# Minibinder design against a VRR-NUC domain-containing protein

The target was a VRR-NUC domain-containing protein from Candidatus Nomurabacteria.

Target sequence: MHGPKLAKISNKKFNTWLTKNHFNVLGREFKHRVQSGGWPDFAVINKKGNLEFFEVKSGKHPLDHHQLEILTILKKLGRVRIMRLDGKLKNFKDETPIKLK

Starting minibinder sequence: MSRREREARELEAKIRRLKEIQRRSSSRFIRVVIQYAISLLTAFREEVREGDPDLAKLRRLVIIFIEHLKEKVRGLNPELEKLFEEVIELLKRN

Modelled complex:
């Protein structure tokens, strides 16, 4: 399975993960409506009513410099996490760099 | 009163109005959209107060986000749509 299709699967599975973890989801649509690169895949509301951002990675796609810049700024507006779908397409691993925590 | 203090107070007033609309809304979708705006603007207001060195970039991202929320409620809630327009104008003039 190659990149674009794996990314779509990862995003669909992450929507399920968000629901299971009690997030309110509006946010995947931001990626399609924002012209600047590096905007995260999801913006969500947690159980406490606070904004959080998730960038979803699949395969071996790295976090590029542009994404890191945007996420560093967005961290001031809400918690940021980087989540990668494992090779078995079952679990997400938190790969958030320390500088974003 | 400084420019940053004025903006923070104006943002606080917009947040209060958002909370009032949210409290009155029977639509779960509208309440969730409003919660996005409240959380976003509350965090931004604090960065305005602190004088964040990246404030100009942060402001632009917040404007993009609020414009997105406004589009989601276009035609669904005129009061909320107008309030989002007011927020965008506030952000742009600062």
């Amino acid at each position: 399975m190659h990149g674009p299709k794996l990314a779509k699967i990862s995003n669909k599975k992450f929507n399920t993960w968000l629901t299971k973890n009690h997030f309110n989801v509006l946010g995947r649509e931001f990626k399609h409506r924002v012209q600047s690169g590096g905007w995260p895949d999801f913006a969500v509301i947690n159980k406490k009513g606070n904004l959080e951002f998730f960038e979803v990675k699949s395969g071996k796609h790295p976090l590029d410099h542009h994404q890191l810049e945007i996420l560093t700024i967005l961290k001031k507006l809400g918690r940021v996490r980087i989540m990668r779908l494992d090779g078995k397409l079952k679990n997400f691993k938190d790969e958030t760099p320390i500088k974003l925590k | 009163m400084s420019r940053r203090e004025r903006e923070a107070r104006e943002l606080e007033a917009k947040i209060r109005r958002l909370k009032e609309i949210q409290r009155r809304s029977s639509s779960r979708f509208i309440r969730v959209v409003i919660q996005y705006a409240i959380s976003l603007l509350t965090a931004f207001r604090e960065e305005v107060r602190e004088g964040d060195p990246d404030l100009a970039k942060l402001r632009r991202l917040v404007i993009i986000f609020i414009e997105h929320l406004k589009e989601k409620v276009r035609g669904l809630n005129p009061e909320l749509e107008k309030l989002f327009e007011e927020v965008i104008e506030l952000l742009k003039r600062n």

All structures here were computer models, and every effect on binding was predicted from them rather than measured.

## Step 1: V62→P

V62, in the binder's third helix, rested against target L77. The V62→P variant was predicted to bind far less tightly than the starting design, which remained the current lead. It could not be placed reliably on the target. Proline lacks the backbone NH that a helix needs for hydrogen bonding, so it probably distorted this part of the binding face.

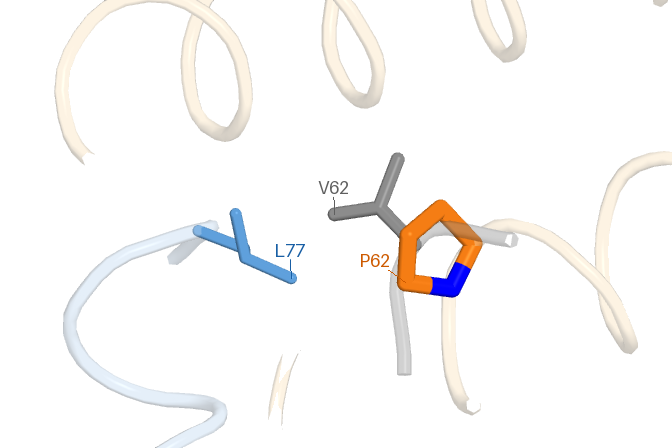
V62→P beside target L77, with the old side chain in gray, the new one in orange and the target residue in blue. Here and below, any dashes link polar atoms that lie close in one sampled model; the text goes by what most predictions agree on, which may be fewer bonds.

## Step 2: Y36→F

Y36, in the binder's second helix, hydrogen-bonded to the backbone of target N24, L26 and A43 and lay against target L26, A43, V44, I45 and L51. In the model, Y36→F seemed to hurt binding, and it was dropped.

F36 kept the packing and added target V25, but lost the hydrogen bonds. Binder S39 gained a bond to the target G49 backbone, while binder R28 lost its bond to target N24, and binder F29 and V32 left target L26. A ring this large may need its hydroxyl to satisfy the backbone groups it covers.

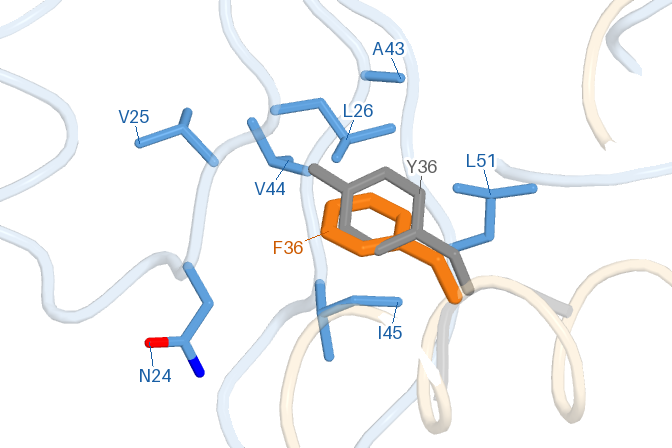
Y36→F among target N24, V25, L26, A43, V44, I45 and L51.

## Step 3: E12→Q and L40→I

Binder E12, in the first helix, had no lasting target contact, while L40, in the second, touched target L51 and L77. For E12→Q with L40→I, the computed result was a loss of binding relative to the current lead, which was retained.

Q12 stayed off the target and I40 kept both partners, but binder R28 lost its bond to target N24 and binder S39 left target N50. Isoleucine's branching near the backbone may have nudged the helix, though neither change was tested alone.

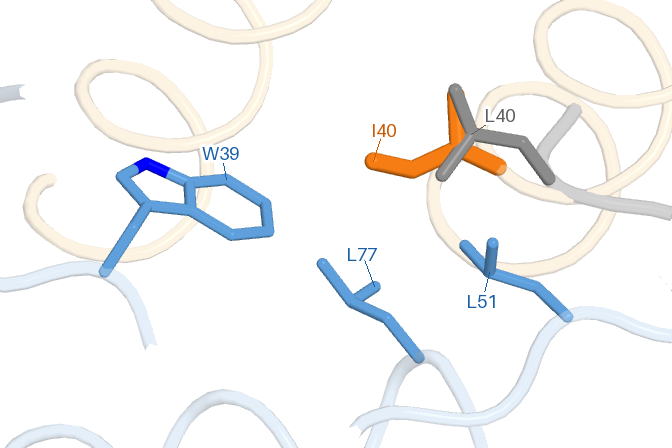
L40→I with target W39, L51 and L77.

## Step 4: Y36→L

This change replaced binder Y36, with its bonds to the target backbone and its packing around target L26 and I45, by a smaller aliphatic residue. The Y36→L variant was expected to bind less tightly than the current lead and was set aside. No dependable bound structure emerged. Like phenylalanine, leucine may have covered polar backbone groups without offering them a partner.

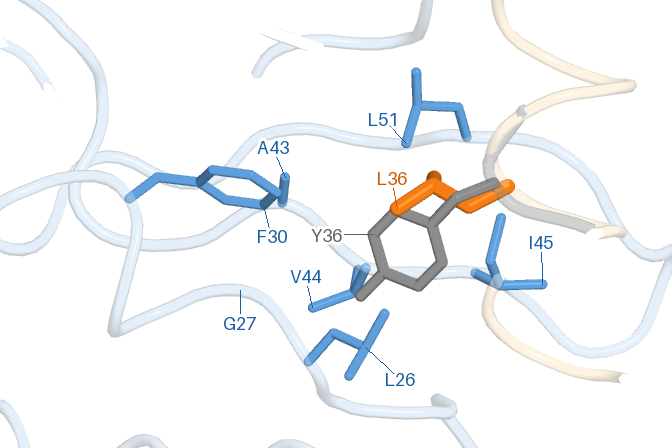
Y36→L overlaid on the earlier design's pose, near target L26, A43, I45 and L51.

## Step 5: Y36→F and E47→W

Both changes fell in the binder's second helix, where Y36 bonded to the target backbone and E47 leaned on target K76. Together, Y36→F and E47→W seemed to hurt predicted binding badly, and neither was kept. The binding position was too uncertain to yield contacts. Since Y36→F alone had cost less, the bulky tryptophan probably added to the damage.

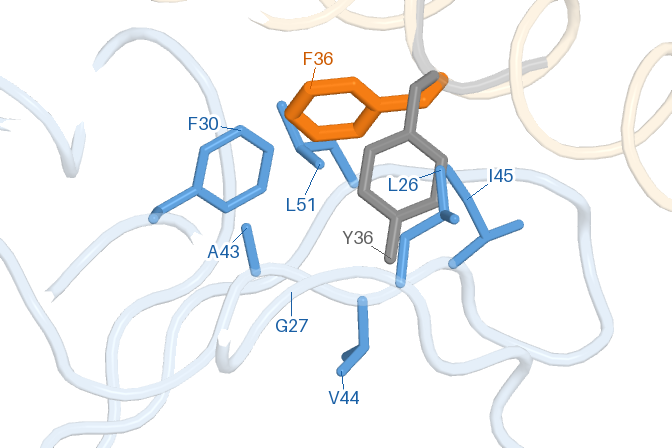
Y36→F superimposed on the earlier design's pose, near target L26, A43, I45 and L51.

## Step 6: E71→N

E71, in the binder's third helix, made no persistent contact with the target. Modelled binding for E71→N showed a gain, and the variant became the current lead. N71 had no regular partner either, and binder F65 lost its contact with target W39. The contacts did not explain the improvement.

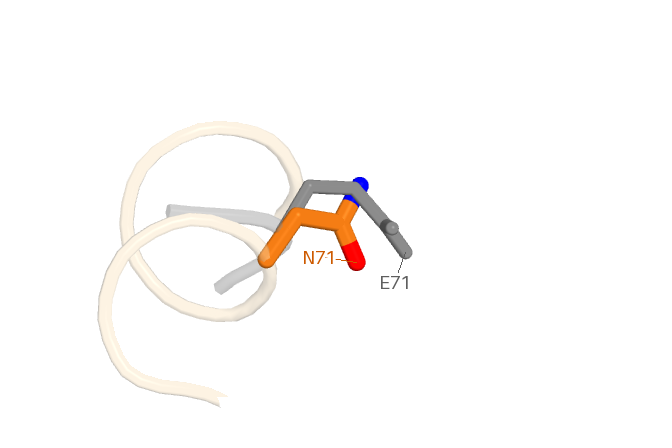
E71→N, with no target residue near enough to be drawn.

## Step 7: F65→I and L69→W

In the binder's third helix, F65 sat against target F30 and A43, and L69 grazed target L26. The variant with F65→I and L69→W was predicted to bind much less tightly than the current lead and was discarded. The model found no convincing placement for it. Removing one aromatic ring and adding a larger one a turn away may have spoiled the fit to this hydrophobic patch.

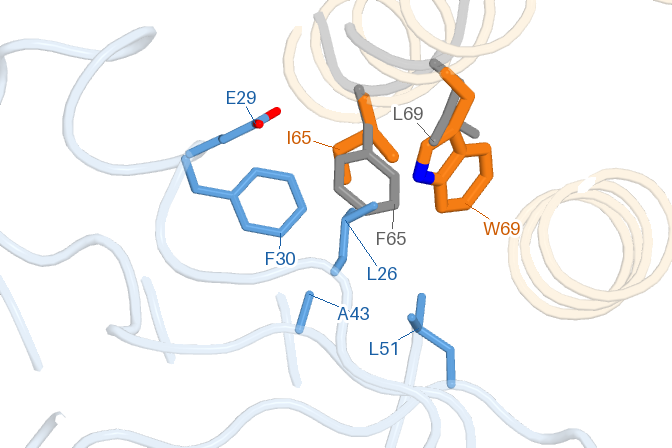
F65→I and L69→W with target L26, E29, F30, A43 and L51.

## Step 8: L58→I and L61→K

Earlier in the same helix, binder L58 touched target I73, K76 and L77, and binder L61 touched target W39, I73 and L74. L58→I with L61→K appeared very harmful to modelled binding, so the current lead stood. No trustworthy complex was obtained. Burying a lysine charge among hydrophobic residues was a plausible cause, although the altered shape at position 58 could also have mattered.

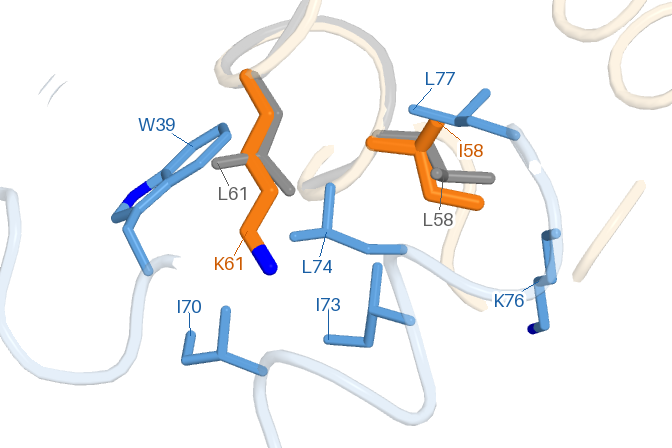
L58→I and L61→K overlaid on the earlier design's pose, near target W39, I73, L74 and L77.

## Step 9: S39→A and H68→G

Binder S39, in the second helix, touched target N50 and hydrogen-bonded to the target L51 backbone. Binder H68, in the third, touched and hydrogen-bonded to target E29. For S39→A with H68→G, the prediction was a gain in binding over the current lead, and both were carried forward.

A39 nestled against target N50 and L51, while G68 only brushed target F30 and R33. Binder F65 regained target W39, and binder I64 lost target F30. Alanine may have steadied its helix, or removing histidine may have let the neighboring helix settle differently; the step did not separate the two.

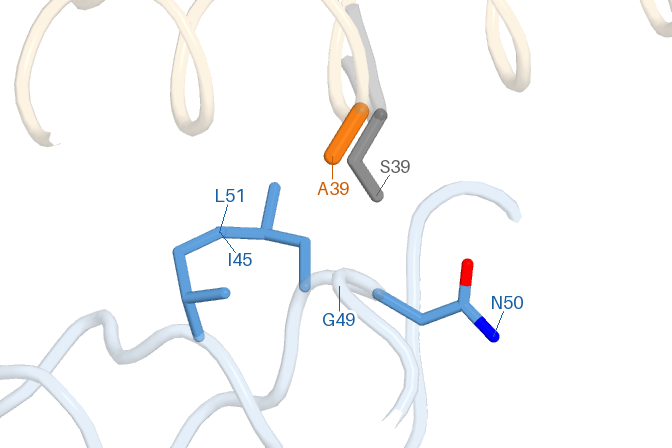
S39→A with target I45, G49, N50 and L51.

## Step 10: L58→A and E67→L

In the binder's third helix, L58 lay on target I73 and L77, whereas E67 had no stable partner on the target. The variant with L58→A and E67→L was expected to bind far more weakly than the current lead and was not kept. Its position on the target was unresolved. Alanine was probably too short to replace the leucine's packing, though a cost from E67→L could not be excluded.

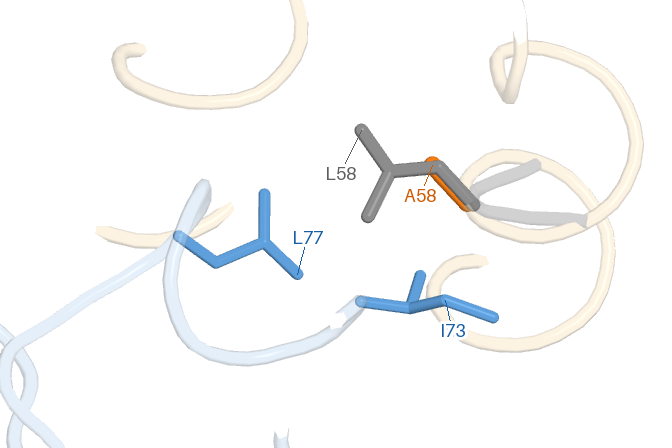
L58→A superimposed on the earlier design's pose, beside target I73 and L77.

## Step 11: D54→Q and L58→H

Binder D54, in the loop before the third helix, formed a salt bridge with target K76, close to where binder L58 met target I73 and L77. In the prediction, D54→Q with L58→H seemed to hurt binding severely, and the pair was rejected. No reliable contacts could be read. Glutamine removed the bridge's negative charge and histidine brought polarity to a hydrophobic contact, so either could have been responsible.

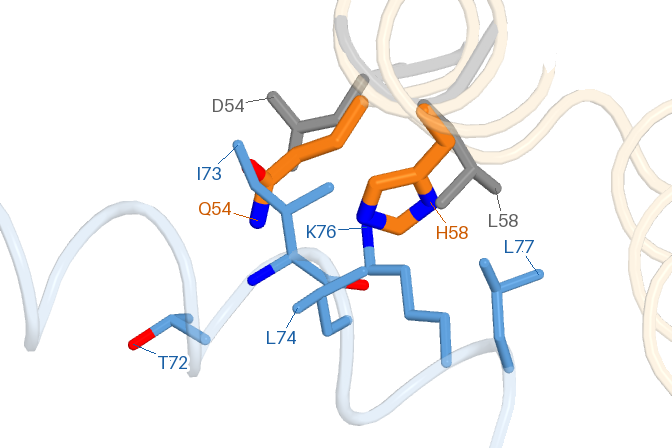
D54→Q and L58→H overlaid on the earlier design's pose, near target I73, K76 and L77.

## Step 12: Y36→A and E47→L

Binder Y36 still bonded to the backbone of target N24, L26 and A43 and covered the adjacent hydrophobic residues, and binder E47 still touched target K76. Computed binding for Y36→A with E47→L came out as a gain, making this the current lead.

A36 touched only target L26 and I45, and L47 stayed against target K76. Binder V32, D54 and L58 picked up target N24, I73 and K76 respectively, while binder A39 lost its packing with target N50 and L51. The tyrosine's bonds were thus dispensable in this setting. Alanine may have allowed a closer approach without burying the target backbone, and leucine may have suited the aliphatic stem of target K76, but neither could be credited alone.

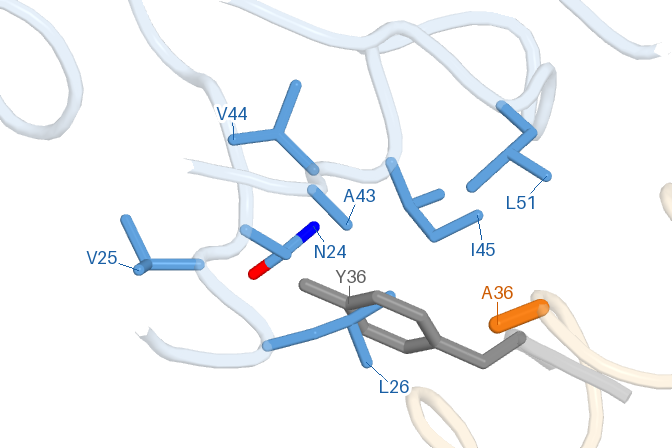
Y36→A among target N24, V25, L26, A43, V44, I45 and L51.

## Step 13: A43→V and L69→S

The binder's own A43, in the second helix, touched target L77, and its L69, in the third, touched target F30. The variant with A43→V and L69→S was predicted to bind less tightly than the current lead and was dropped.

V43 still reached target L77, but S69 had no lasting contact, and binder F65 lost target A43 and F53. The small, polar serine may have left F65 less supported, or valine's extra bulk may have shifted the binder.

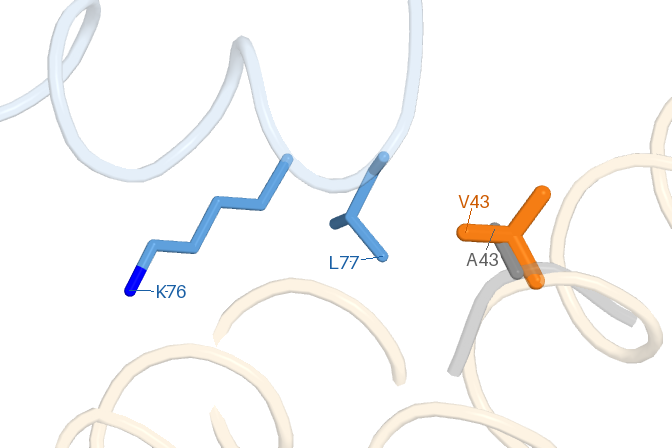
Binder A43→V beside target K76 and L77.

## Step 14: A36→V and L61→W

Binder A36 contacted target L26 and I45, and binder L61 contacted target W39, I73 and L74. Enlarging both, with A36→V and L61→W, seemed to damage modelled binding greatly, and the current lead was unchanged.

V36 kept only target I45, while W61 met target W39 and I70 but left I73 and L74. Binder Q35 lost its packing and backbone bond with target G49, and binder F65 lost target L51. Added bulk at either site probably pushed the binder out of its close fit.

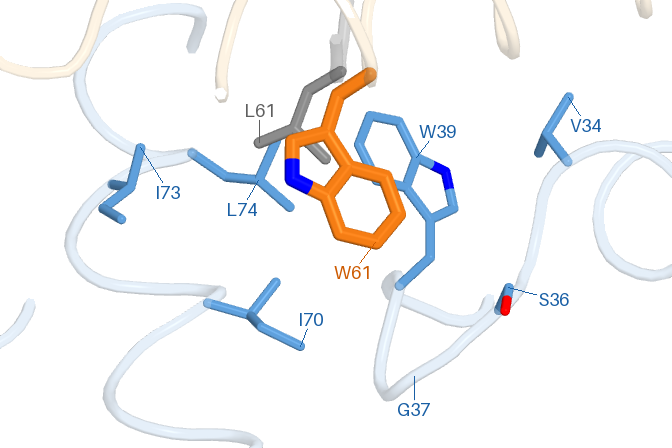
L61→W near target V34, S36, W39, I70, I73 and L74.

## Step 15: A39→P

Binder A39, midway along the second helix, by now only skimmed target G49 and L51. For A39→P, the predicted result was a large loss of binding relative to the current lead, so alanine stayed. P39 lightly touched target L51, and binder D54 lost target I73. Such small contact differences hardly explained the loss; proline more likely strained the helix.

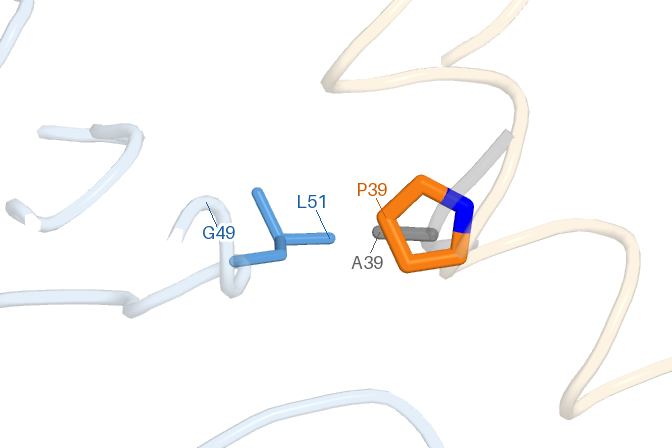
A39→P beside target G49 and L51.

## Step 16: F65→E

Binder F65 occupied a hydrophobic patch formed by target F30, A43, L51 and F53. The F65→E variant was expected to bind far less tightly than the current lead and was discarded. E65 touched only target F30 and W39, and binder D54 again lost target I73. Glutamate probably could neither fill the ring's space nor offset the cost of burying its charge.

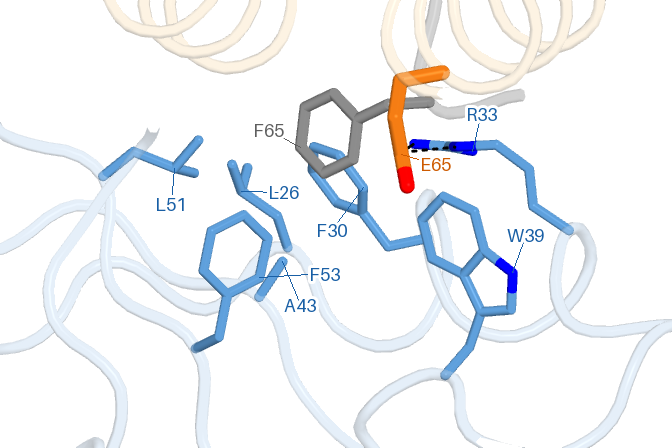
F65→E among target F30, W39, A43, L51 and F53.

## Step 17: L61→Q and K72→L

Binder L61 lay against target W39, I73 and L74. Farther along the third helix, binder K72 touched target L26 and E29, bonding to the backbone of the first and forming a salt bridge with the second. L61→Q with K72→L seemed to help predicted binding, and the variant became the current lead.

Q61 hydrogen-bonded to target W39 while still touching I73 and L74. L72 gave up the lysine's polar bonds and packed against target L26, F30 and R33. Binder I64 also reached target S36, and binder N71 bonded to the target R33 backbone. Neutral glutamine may have suited the tryptophan's ring NH, and leucine may have extended the hydrophobic face, though their separate effects were unknown.

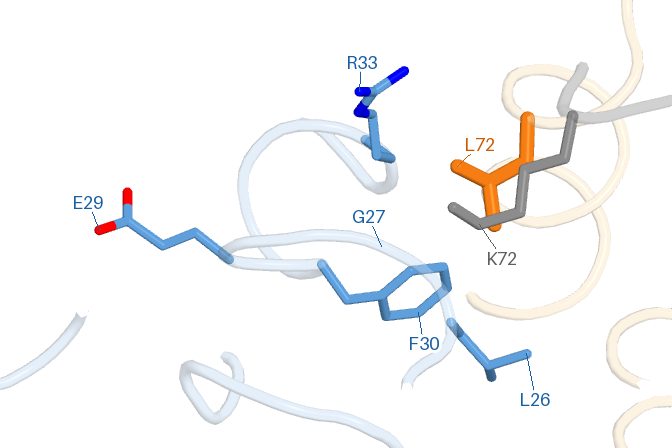
K72→L with target L26, G27, E29, F30 and R33.

## The resulting design

The best design came from step 17 and carried Y36→A, S39→A, E47→L, L61→Q, H68→G, E71→N and K72→L. It was predicted to bind far better than the start, and its interface was modelled with confidence.

Final sequence: MSRREREARELEAKIRRLKEIQRRSSSRFIRVVIQAAIALLTAFRELVREGDPDLAKLRRQVIIFIEGLKNLVRGLNPELEKLFEEVIELLKRN

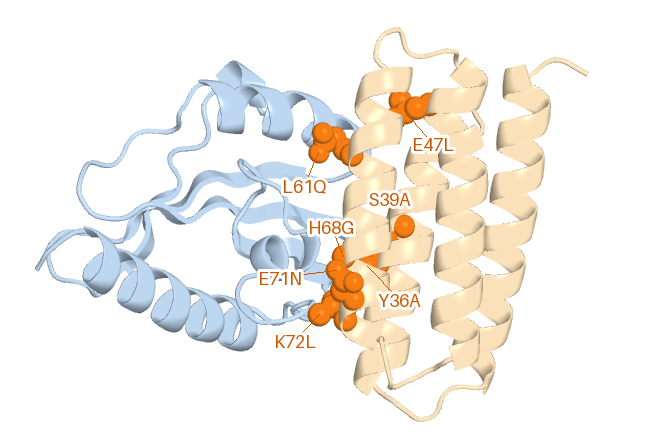
The whole final complex, with the target in pale blue, the binder in pale orange and side chains that differ from the start as orange spheres.

## What this target wants from a binder

The predictions favored a mostly hydrophobic face on two unbroken helices. At its center, an aromatic residue at binder position 65 met target L26, F30, W39, A43, L51 and F53, with binder leucines 69 and 72 also covering target F30. Binder L58, along with L40, A43 and V62, covered target L77.

Polar groups were favored where they had partners: binder D52 and D54 with target K76, binder R28 with target N24, binder Q35 with the target G49 backbone, and binder Q61 with target W39. Asparagine was preferred to glutamate at binder position 71. Small residues at binder positions 36, 39 and 68 and leucine at 47 also did well, although these, like Q61 and L72, were only tested in pairs.

The predictions disfavored proline in either binding helix, glutamate at binder position 65, and phenylalanine or leucine in place of binder Y36. Every variant that replaced binder L58 or L69, or put lysine or tryptophan at position 61, also fared worse, though always alongside a second change.